# Mutating an antibody Fv against a bacterial TIGR02647 family protein

Target, a bacterial TIGR02647 family protein: MVFTQALVAELEILALFNLGNAQEEGIKVHNDAAPEIVAAARRLHDKGLLSRPDGGYLTSLGLDAAEQAQNLLTILAGPR

Starting Fv, numbered sequentially along each chain: VH: QVQLLESGAELARPGASVKLSCKASGYSFTSRLMQWVRQRPGQGLEWIGAINLIIGRARYSQKFKGKATLTADTSSSTASMQLSSLASEDSAVYYCARSEKHKAYWGQGTSVTVSS VL: DIQMTQSPSSLSASLGGKVTITCKANQDIYKFLAWYQHKPGKGPRLLIYYTDKLDSGISSRFSGSGSGRDYSFSISNLEPEDAATYYCLQYFSEPLTFGGGTKLEIK

The two are predicted to dock like this:
């Protein structure tokens, strides 16, 4: 499948950011969250998209990725 | 080996516009941004902005809003920058770079000279 | 905007020696800091990314360190080809910002 569980977990994290107010607060993925989400945050950091392995802020590259993910969600979740 | 093919030197008069192009050779599915930077004579490097090569969305340094317009042709992996209302302070070498995660690889630069 | 203060603005050093250049950010950049070498007539060349990671094909004579707001870059065993201007670049957030540059001369 093109949308593996690992990739979906990364997209879920990117979708958490509020892109409309310049990231006034970051996010935190706690160690007791679902293992897939903990691992996804680390992978996003390894890719240079998050400031910290457990979340933090979007980097400039992360902002681009999150915008693409959230634009897609808007299209797919639009009116029936 | 990432290579960028940049358009040739430009000579323009004040008030004119020029369009610079930057084409990435080879395909990289992890590299979606083209960065633009300039260096005026005797000055350091300045970031102009970036464009997403897939969706065509551009972002600009505040200094270059209204001066630079970034576009992309997704079918050819080519980014372009139009510089409008040229003035002598726009004379510089302009660089493009293709970003890949933590890294960016820059072209050789395109010289723009604005003279009356 | 994140401002990068790079020191010194110029250096002169002998072959075989060592130099160190620093960059200080006005806020945390979480180690998203790169070092570039720039020679006239050529594009900037990536040396180090993410504070201390060498780009492919770059000599281990180049090194970087730092965290938070304070970052350093060093060249050991200087060679004639190291004469260039060196820039730090923060790439944590837009606008991306360069340090003012350090012109290195080899004497």
């Amino acid at each position: 499948m093109v949308f593996t569980q690992a990739l979906v977990a990364e997209l879920e994290i990117l979708a958490l950011f509020n892109l409309g107010n310049a990231q006034e607060e970051g996010i935190k993925v706690h160690n007791d969250a679902a293992p897939e989400i903990v691992a996804a945050a680390r992978r996003l950091h390894d890719k240079g998209l998050l400031s910290r392995p457990d979340g933090g802020y979007l980097t400039s590259l992360g902002l681009d990725a999150a915008e693409q993910a959230q634009n897609l969600l808007t299209i797919l979740a639009g009116p029936r | 080996q990432v290579q960028l093919l940049e358009s040739g030197a430009e000579l323009a008069r004040p008030g004119a516009s020029v369009k610079l192009s930057c084409k990435a050779s080879g395909y990289s599915f992890t590299s979606r941004l083209m960065q633009w930077v300039r260096q005026r004579p005797g000055q350091g490097l300045e970031w102009i902005g970036a464009i997403n090569l897939i969706i065509g969305r551009a972002r600009y340094s505040q200094k270059f809003k209204g001066k630079a317009t970034l576009t992309a042709d997704t079918s050819s992996s080519t980014a372009s920058m139009q510089l409008s209302s040229l003035a002598s302070e726009d004379s510089a070498v302009y660089y493009c770079a293709r970003s890949e995660k933590h890294k960016a690889y820059w072209g050789q630069g395109t010289s723009v000279t604005v003279s009356s | 905007d994140i401002q990068m203060t790079q020191s010194p603005s110029s250096l002169s050093a002998s072959l075989g020696g060592k130099v160190t250049i620093t960059c200080k950010a006005n806020q945390d950049i979480y180690k998203f800091l790169a070092w570039y070498q720039h020679k006239p007539g050529k594009g900037p060349r990536l040396l180090i990314y993410y504070t201390d990671k060498l780009d492919s094909g770059i000599s281990s004579r180049f090194s970087g360190s730092g965290s938070g707001r304070d970052y350093s870059f060093s060249i050991s065993n200087l060679e004639p080809e190291d004469a260039a201007t060196y820039y730090c670049l923060q790439y944590f957030s837009e606008p991306l910002t360069f340090g003012g540059g350090t012109k290195l001369e080899i004497k």

All structures and binding effects described here were predicted by computation, not measured in a laboratory.

## Trial 1: heavy-chain Arg59Gly

Heavy-chain Arg59Gly, in CDR-H2, was predicted to bind more weakly than the starting design. It removed a long, positively charged side chain and freed the backbone. Neither design could be placed reliably on the target, so no particular contact could be blamed.

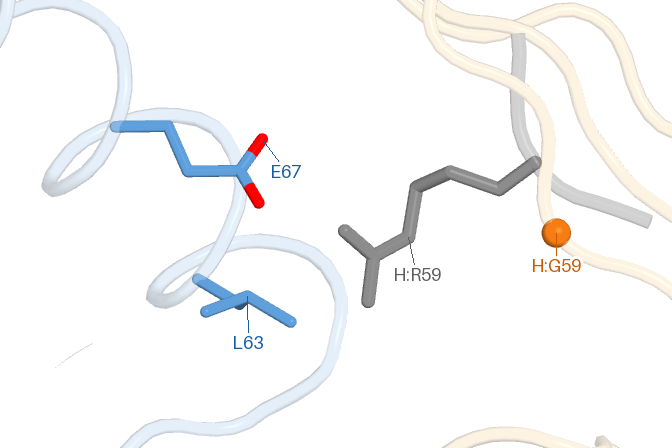
Heavy-chain Arg59Gly with target Leu63 and Glu67, with the old side chain gray, the new one orange and target residues blue. Here and below, any dashes link polar atoms that lie close in one sampled model; the text follows the consensus of the predictions, so the two can differ.

## Trial 2: light-chain Tyr50Lys/Glu94Gly

With light-chain Tyr50Lys/Glu94Gly, computed binding went down. The pair exchanged a CDR-L2 ring for a positive charge and removed a negative charge from CDR-L3. The binding mode remained uncertain, and the two effects could not be separated.

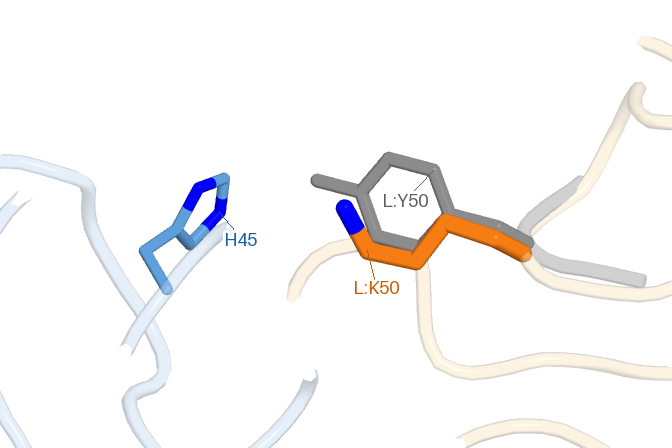
Light-chain Tyr50Lys with target His45.

## Trial 3: light-chain Tyr50His

Light-chain Tyr50His scored below the starting design. Histidine kept an aromatic ring in CDR-L2, though a smaller, more polar one. With no dependable model of the complex, the reason stayed open.

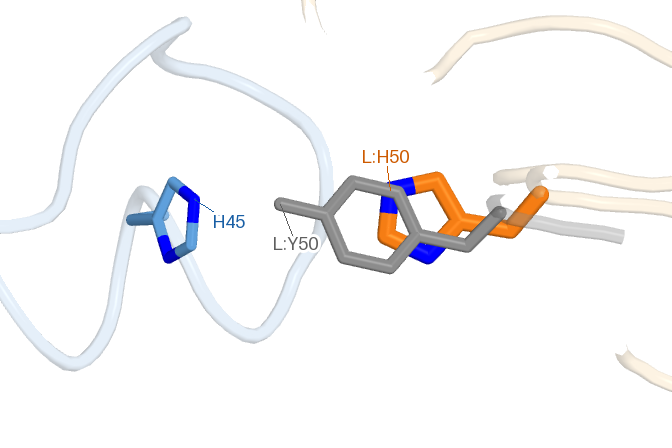
Light-chain Tyr50His with target His45.

## Trial 4: heavy-chain Leu33His and light-chain Phe92His

Heavy-chain Leu33His and light-chain Phe92His together were expected to reduce affinity. Both replaced hydrophobic side chains with polar rings, in CDR-H1 and CDR-L3 respectively. The docking was too uncertain to implicate either.

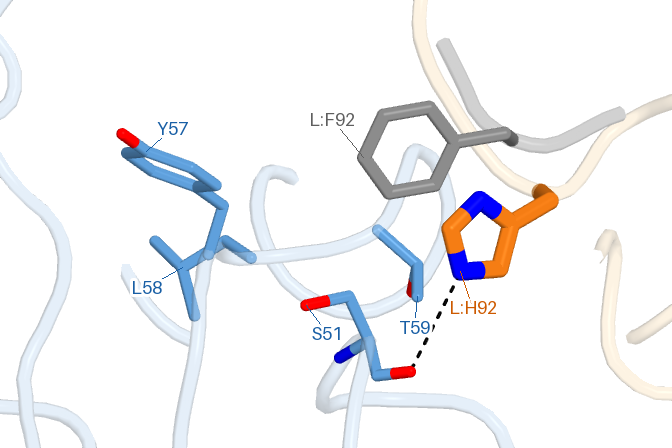
Light-chain Phe92His with target Ser51, Tyr57, Leu58 and Thr59.

## Trial 5: light-chain Phe32Leu

The light-chain Phe32Leu variant was predicted to bind worse. This CDR-L1 position stayed hydrophobic but lost its flat ring, and the Fv still had no well-defined place on the target.

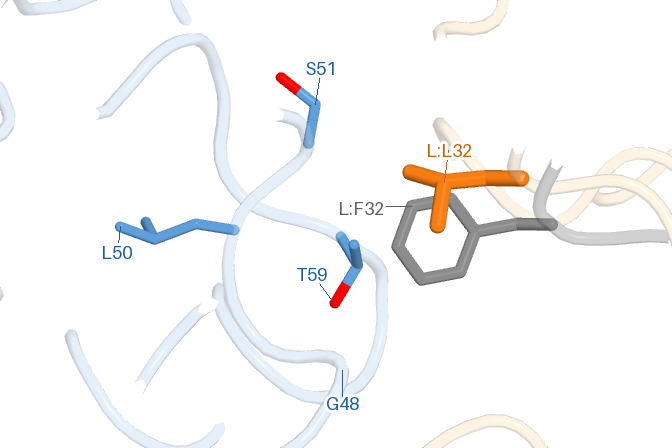
Light-chain Phe32Leu with target Gly48, Leu50, Ser51 and Thr59.

## Trial 6: heavy-chain Ser99Thr and light-chain Tyr30Leu

Computed binding fell with heavy-chain Ser99Thr and light-chain Tyr30Leu. The first added a methyl group in CDR-H3, and the second removed a ring and hydroxyl from CDR-L1. No trustworthy contacts were available to distinguish their effects.

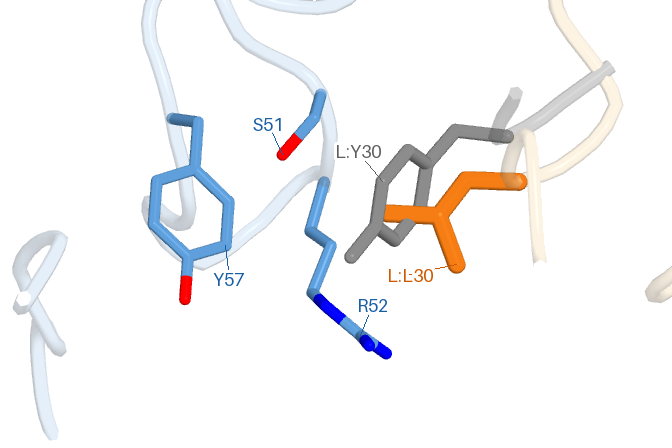
Light-chain Tyr30Leu with target Ser51, Arg52 and Tyr57.

## Trial 7: light-chain Phe92Ile

Light-chain Phe92Ile was predicted to bind more weakly. A branched hydrophobic side chain was apparently no substitute for the ring, although the unresolved binding mode could not show why.

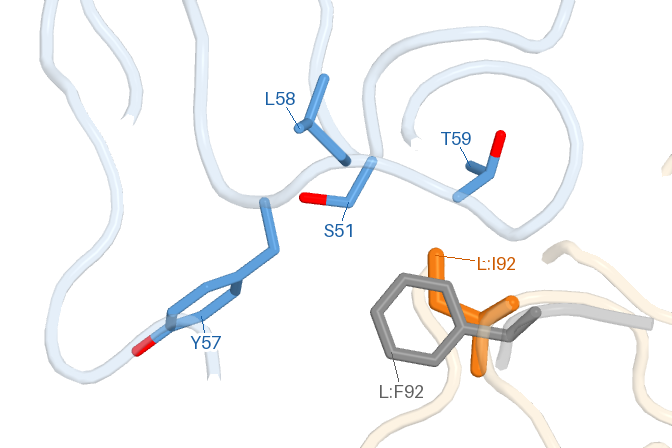
Light-chain Phe92Ile with target Ser51, Tyr57, Leu58 and Thr59.

## Trial 8: light-chain Ser93Asp

Light-chain Ser93Asp also scored below the starting design, which remained the best design so far. It added a negative charge to CDR-L3, beside light-chain Glu94, but the complex was again too uncertain to interpret.

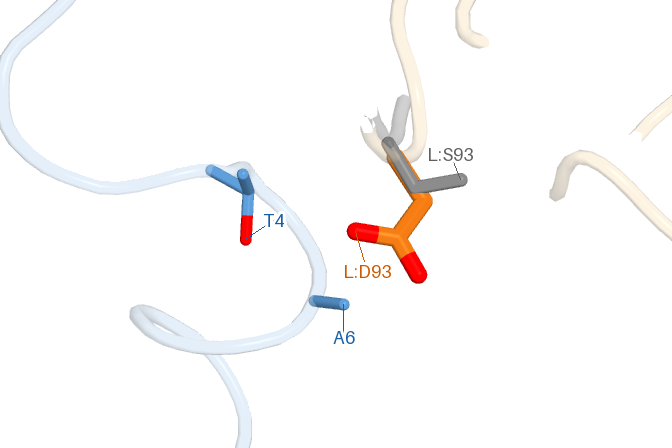
Light-chain Ser93Asp with target Thr4 and Ala6, with the old binder overlaid on the new pose.

## Trial 9: light-chain Glu94Tyr

Light-chain Glu94Tyr was predicted to bind more tightly, and the Fv now took up a well-defined position. The new CDR-L3 tyrosine lay against Ser60, Leu63 and Asp64 on a target helix and formed a hydrogen bond with Asp64.

A glutamate in that spot would probably have been repelled by the aspartate, whereas tyrosine offered a hydrogen-bond donor and a broad ring. This mutation was carried forward.

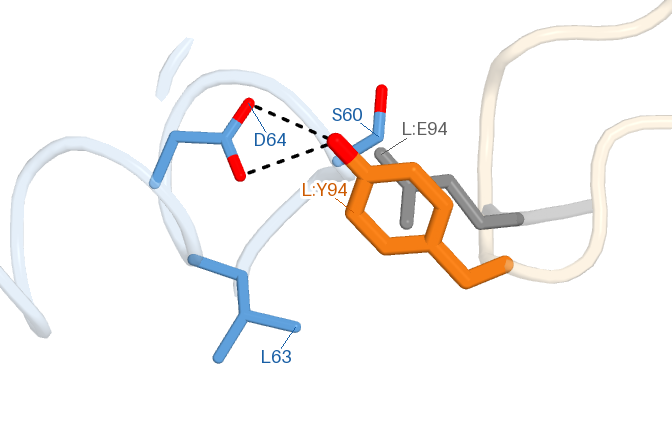
Light-chain Glu94Tyr with target Ser60, Leu63 and Asp64.

## Trial 10: light-chain Phe92Tyr

Light-chain Phe92Tyr was expected to reduce affinity relative to the best design so far. Both rings rested against target Ser51 and Thr59, and both residues made a backbone-to-backbone hydrogen bond with target Ser60. The added hydroxyl gained no evident partner, but the unchanged contacts did not explain the decline.

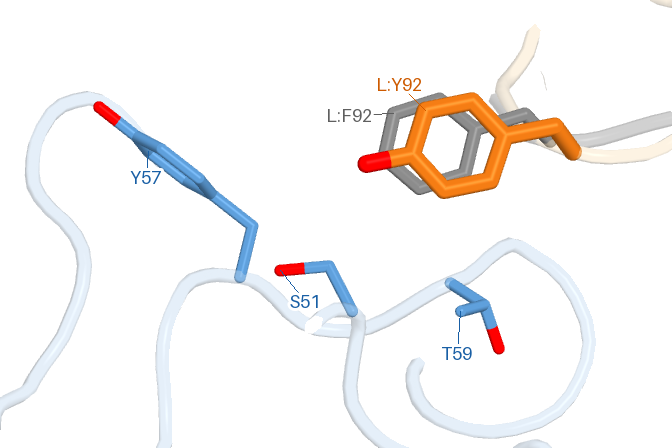
Light-chain Phe92Tyr with target Ser51, Tyr57 and Thr59.

## Trial 11: heavy-chain Ile55Asn

With heavy-chain Ile55Asn, computed binding went down. The CDR-H2 isoleucine had touched target Glu67 and Asn71, and after the change the Fv could no longer be placed reliably. Asparagine may have lacked the branched shape or nonpolar surface useful there, though no new contacts could confirm this.

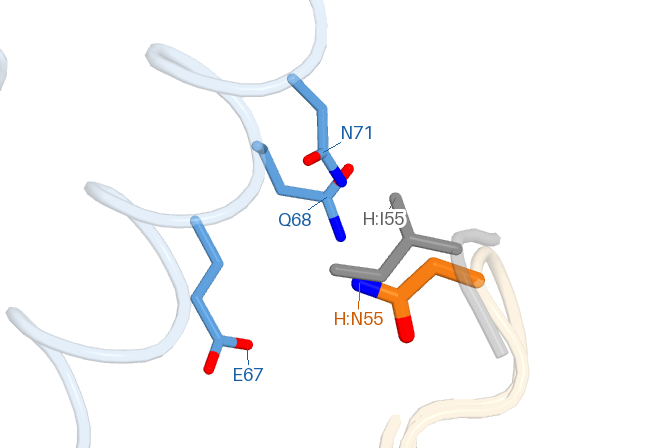
Heavy-chain Ile55Asn with target Glu67, Gln68 and Asn71.

## Trial 12: heavy-chain Lys101Tyr

Heavy-chain Lys101Tyr, in CDR-H3, was predicted to bind better. The lysine had only grazed target Leu61, while the tyrosine settled against target Lys47. An aromatic face can cover the hydrocarbon stem of a lysine without bringing a like charge near it, which may have helped.

Neighboring heavy-chain His102 left target Leu61, met target Gly48 and formed a hydrogen bond with the backbone of target Asp46. Heavy-chain Arg59 gained a salt bridge with target Asp64, while light-chain Tyr94 lost contact with target Leu63. The design with both new tyrosines became the best design so far.

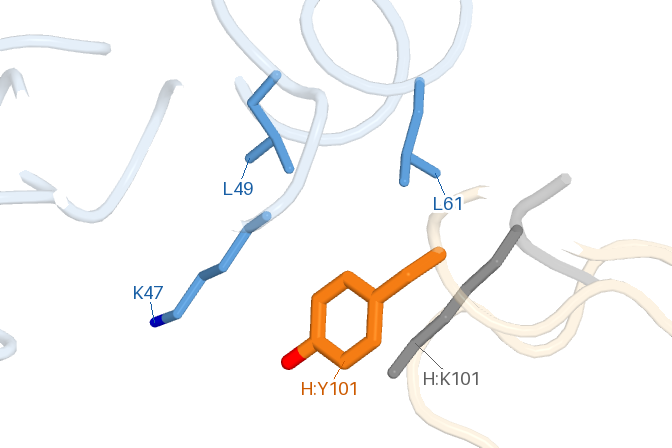
Heavy-chain Lys101Tyr with target Lys47, Leu49 and Leu61.

## Trial 13: heavy-chain Arg59Ile and light-chain Tyr30Asn

Heavy-chain Arg59Ile with light-chain Tyr30Asn scored far below the best design so far. The arginine had lain against target Leu63 and formed salt bridges with target Asp64 and Glu67, whereas isoleucine merely brushed Leu63. The tyrosine's contact with target Ser51 gave way to faint asparagine contacts with target His45 and Ser51.

The Fv shifted. Heavy-chain Leu33 reached target Asp64, and heavy-chain Asn52 and Ile55 reached target Glu67, but heavy-chain Tyr101 and His102 lost their hold on target Asp46, Lys47 and Gly48. Losing the salt bridges was a plausible cause, although neither mutation was tested alone.

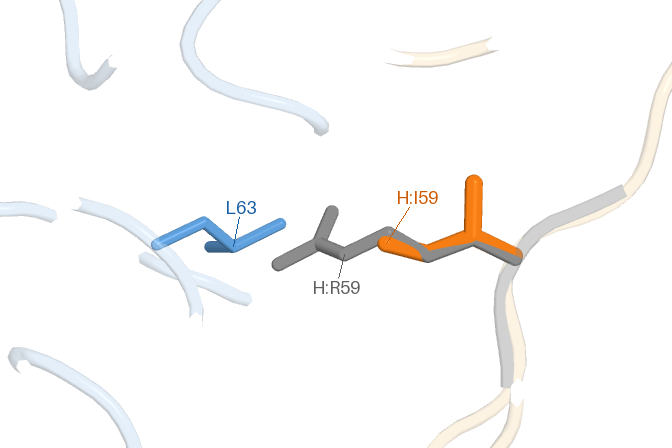
Heavy-chain Arg59Ile with target Leu63, with the old binder overlaid on the new pose.

## Trial 14: heavy-chain Tyr101Leu

Computed binding dropped sharply with heavy-chain Tyr101Leu. Where tyrosine had rested on target Lys47, leucine made only glancing contacts with target Lys47, Leu49 and Leu61. Heavy-chain His102 lost its interactions with target Asp46 and Gly48, while heavy-chain Leu33 gained contact with target Asp64.

Since lysine and leucine both scored below tyrosine, an uncharged side chain was apparently not enough. The ring probably also helped position the neighboring histidine.

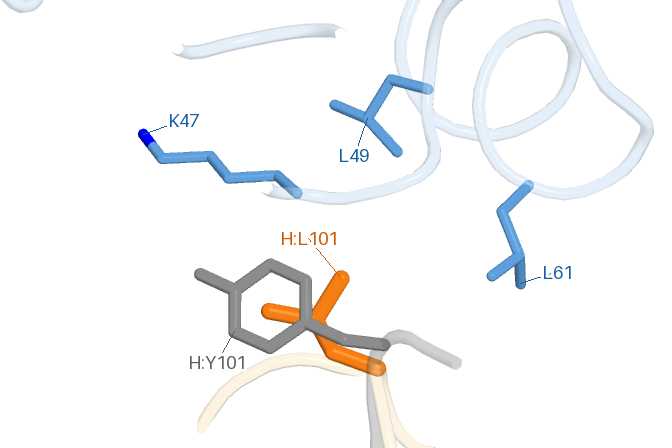
Heavy-chain Tyr101Leu with target Lys47, Leu49 and Leu61.

## Trial 15: light-chain Phe32Tyr

Light-chain Phe32Tyr was predicted to bind much more weakly. Phenylalanine had nestled against the target loop residues Gly48, Ser51 and Thr59, but the tyrosine variant had no reliable binding mode. Glycine lets a ring approach the backbone closely, so there may have been little room for an extra hydroxyl.

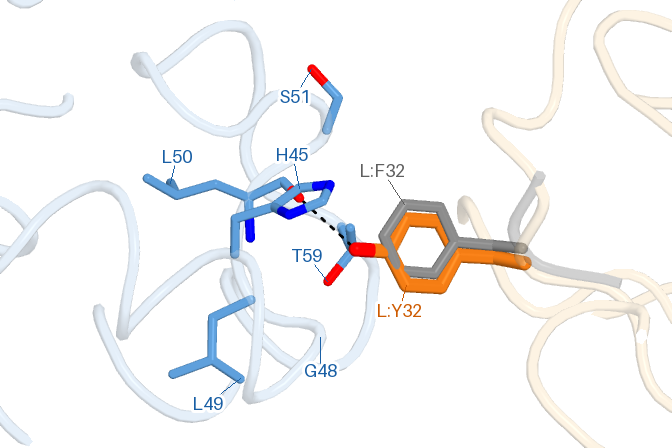
Light-chain Phe32Tyr with target His45, Gly48, Leu49, Leu50, Ser51 and Thr59.

## Trial 16: heavy-chain Arg59Lys

The heavy-chain Arg59Lys variant was predicted to bind worse. Lysine kept the salt bridge with target Glu67 but lost the one with target Asp64, along with the contact to target Leu63, which light-chain Tyr94 regained. Charge alone seemed insufficient, perhaps because arginine's broad guanidinium group could span both acids.

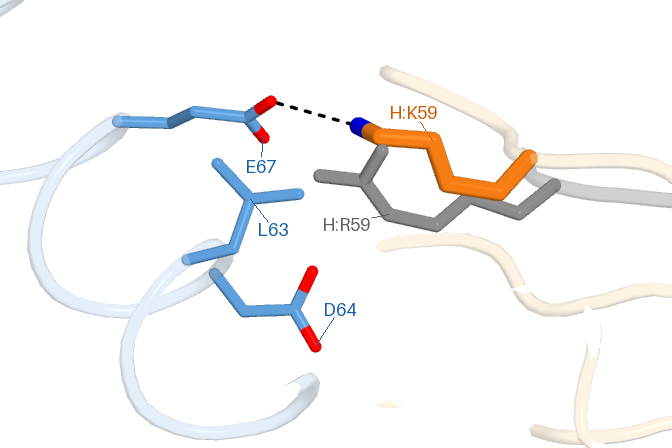
Heavy-chain Arg59Lys with target Leu63, Asp64 and Glu67.

## Trial 17: light-chain Phe32Leu

Light-chain Phe32Leu, now made on the design carrying both new tyrosines, was again expected to reduce affinity. Leucine retained the contact with target Thr59 but not those with target Gly48 and Ser51.

Heavy-chain Ile55 and Arg57 gained contacts with target Asn71 and Glu67 respectively, and the hydrogen bond from heavy-chain His102 moved from the backbone of target Asp46 to that of Lys47. Heavy-chain Arg59 lost its salt bridge with target Asp64, and heavy-chain Tyr101 left target Lys47. Taken with the tyrosine result, this suggested that light-chain position 32 needed a flat, nonpolar side chain of phenylalanine's size.

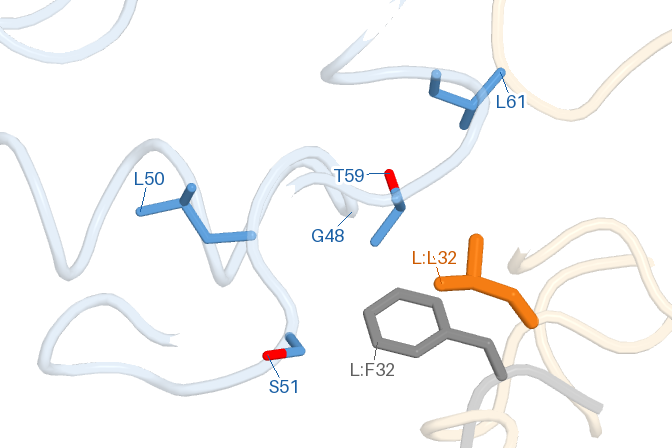
Light-chain Phe32Leu with target Gly48, Leu50, Ser51, Thr59 and Leu61.

## Trial 18: heavy-chain Ile55Thr/Ser99Arg

Heavy-chain Ile55Thr/Ser99Arg was expected to enhance affinity greatly. Isoleucine had by this stage been resting on target Gln68, which threonine touched only lightly. In CDR-H3, serine had made no consistent target contact, and arginine just reached target Ser60 and Leu61.

These faint contacts did not explain so large a gain. Threonine kept isoleucine's branching, unlike the earlier asparagine, and arginine might have filled space or supported its loop, but neither could be credited separately. Both mutations were kept.

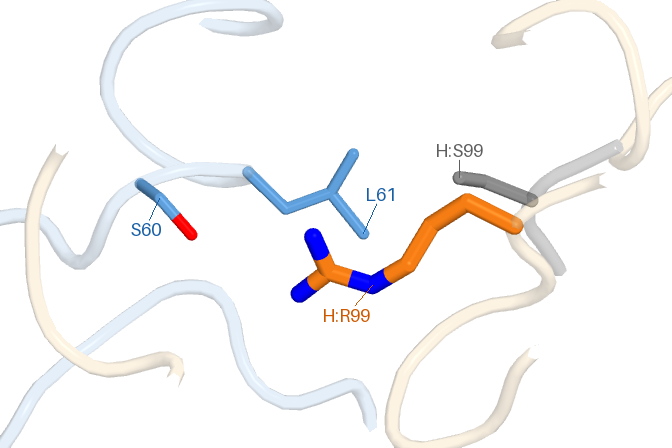
Heavy-chain Ser99Arg with target Ser60 and Leu61.

## The final design

The best design overall combined heavy-chain Ile55Thr/Ser99Arg/Lys101Tyr with light-chain Glu94Tyr. It was predicted to bind far better than the starting design, through a confidently modelled interface.

Final Fv: VH: QVQLLESGAELARPGASVKLSCKASGYSFTSRLMQWVRQRPGQGLEWIGAINLITGRARYSQKFKGKATLTADTSSSTASMQLSSLASEDSAVYYCARREYHKAYWGQGTSVTVSS VL: DIQMTQSPSSLSASLGGKVTITCKANQDIYKFLAWYQHKPGKGPRLLIYYTDKLDSGISSRFSGSGSGRDYSFSISNLEPEDAATYYCLQYFSYPLTFGGGTKLEIK

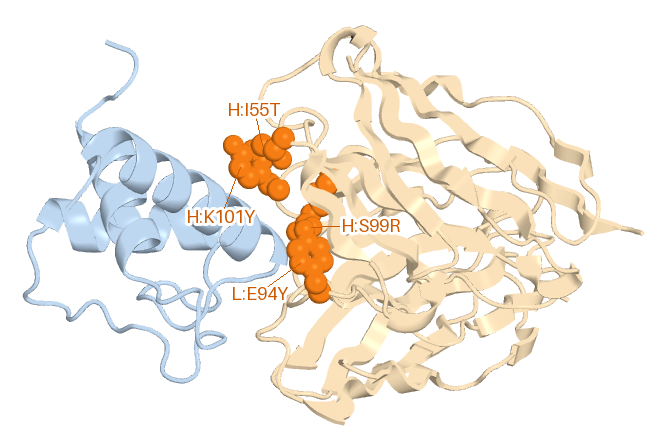
The final complex, with the target pale blue, the binder pale orange and side chains that differ from the start as orange spheres.

## What the predictions favor for this target

On the target helix bearing Asp64 and Glu67, the predictions favored positive charges and hydrogen-bond donors. Heavy-chain Arg59 bridged both acids and lay against target Leu63, heavy-chain Arg57 paired with target Glu67, and light-chain Tyr94 covered target Ser60 and Asp64 while hydrogen bonding to the latter.

Along the target loop, they favored aromatic rings. Light-chain Phe32 met target Gly48, Ser51 and Thr59, light-chain Phe92 shared the last two, and light-chain Tyr30 lay against target Ser51, Arg52 and Tyr57. The backbones of light-chain Tyr91 and Phe92 formed hydrogen bonds with target Ser60.

At the helix end spanning target His45 to Lys47, they favored rings with polar groups. Light-chain Tyr50 touched and hydrogen bonded to target His45, heavy-chain Tyr101 rested on target Lys47, and heavy-chain His102 formed hydrogen bonds with the backbone of target Asp46 and Gly48. Heavy-chain Thr55 and Arg99 were favored as a pair, for reasons the contacts left unclear.

The predictions argued against an acid at light-chain position 94, a replacement for heavy-chain Arg59, asparagine at heavy-chain position 55, and loss of the ring at heavy-chain position 101. Even conservative changes called for caution: lysine did not stand in for heavy-chain Arg59, histidine for light-chain Tyr50, or tyrosine for light-chain Phe32 or Phe92.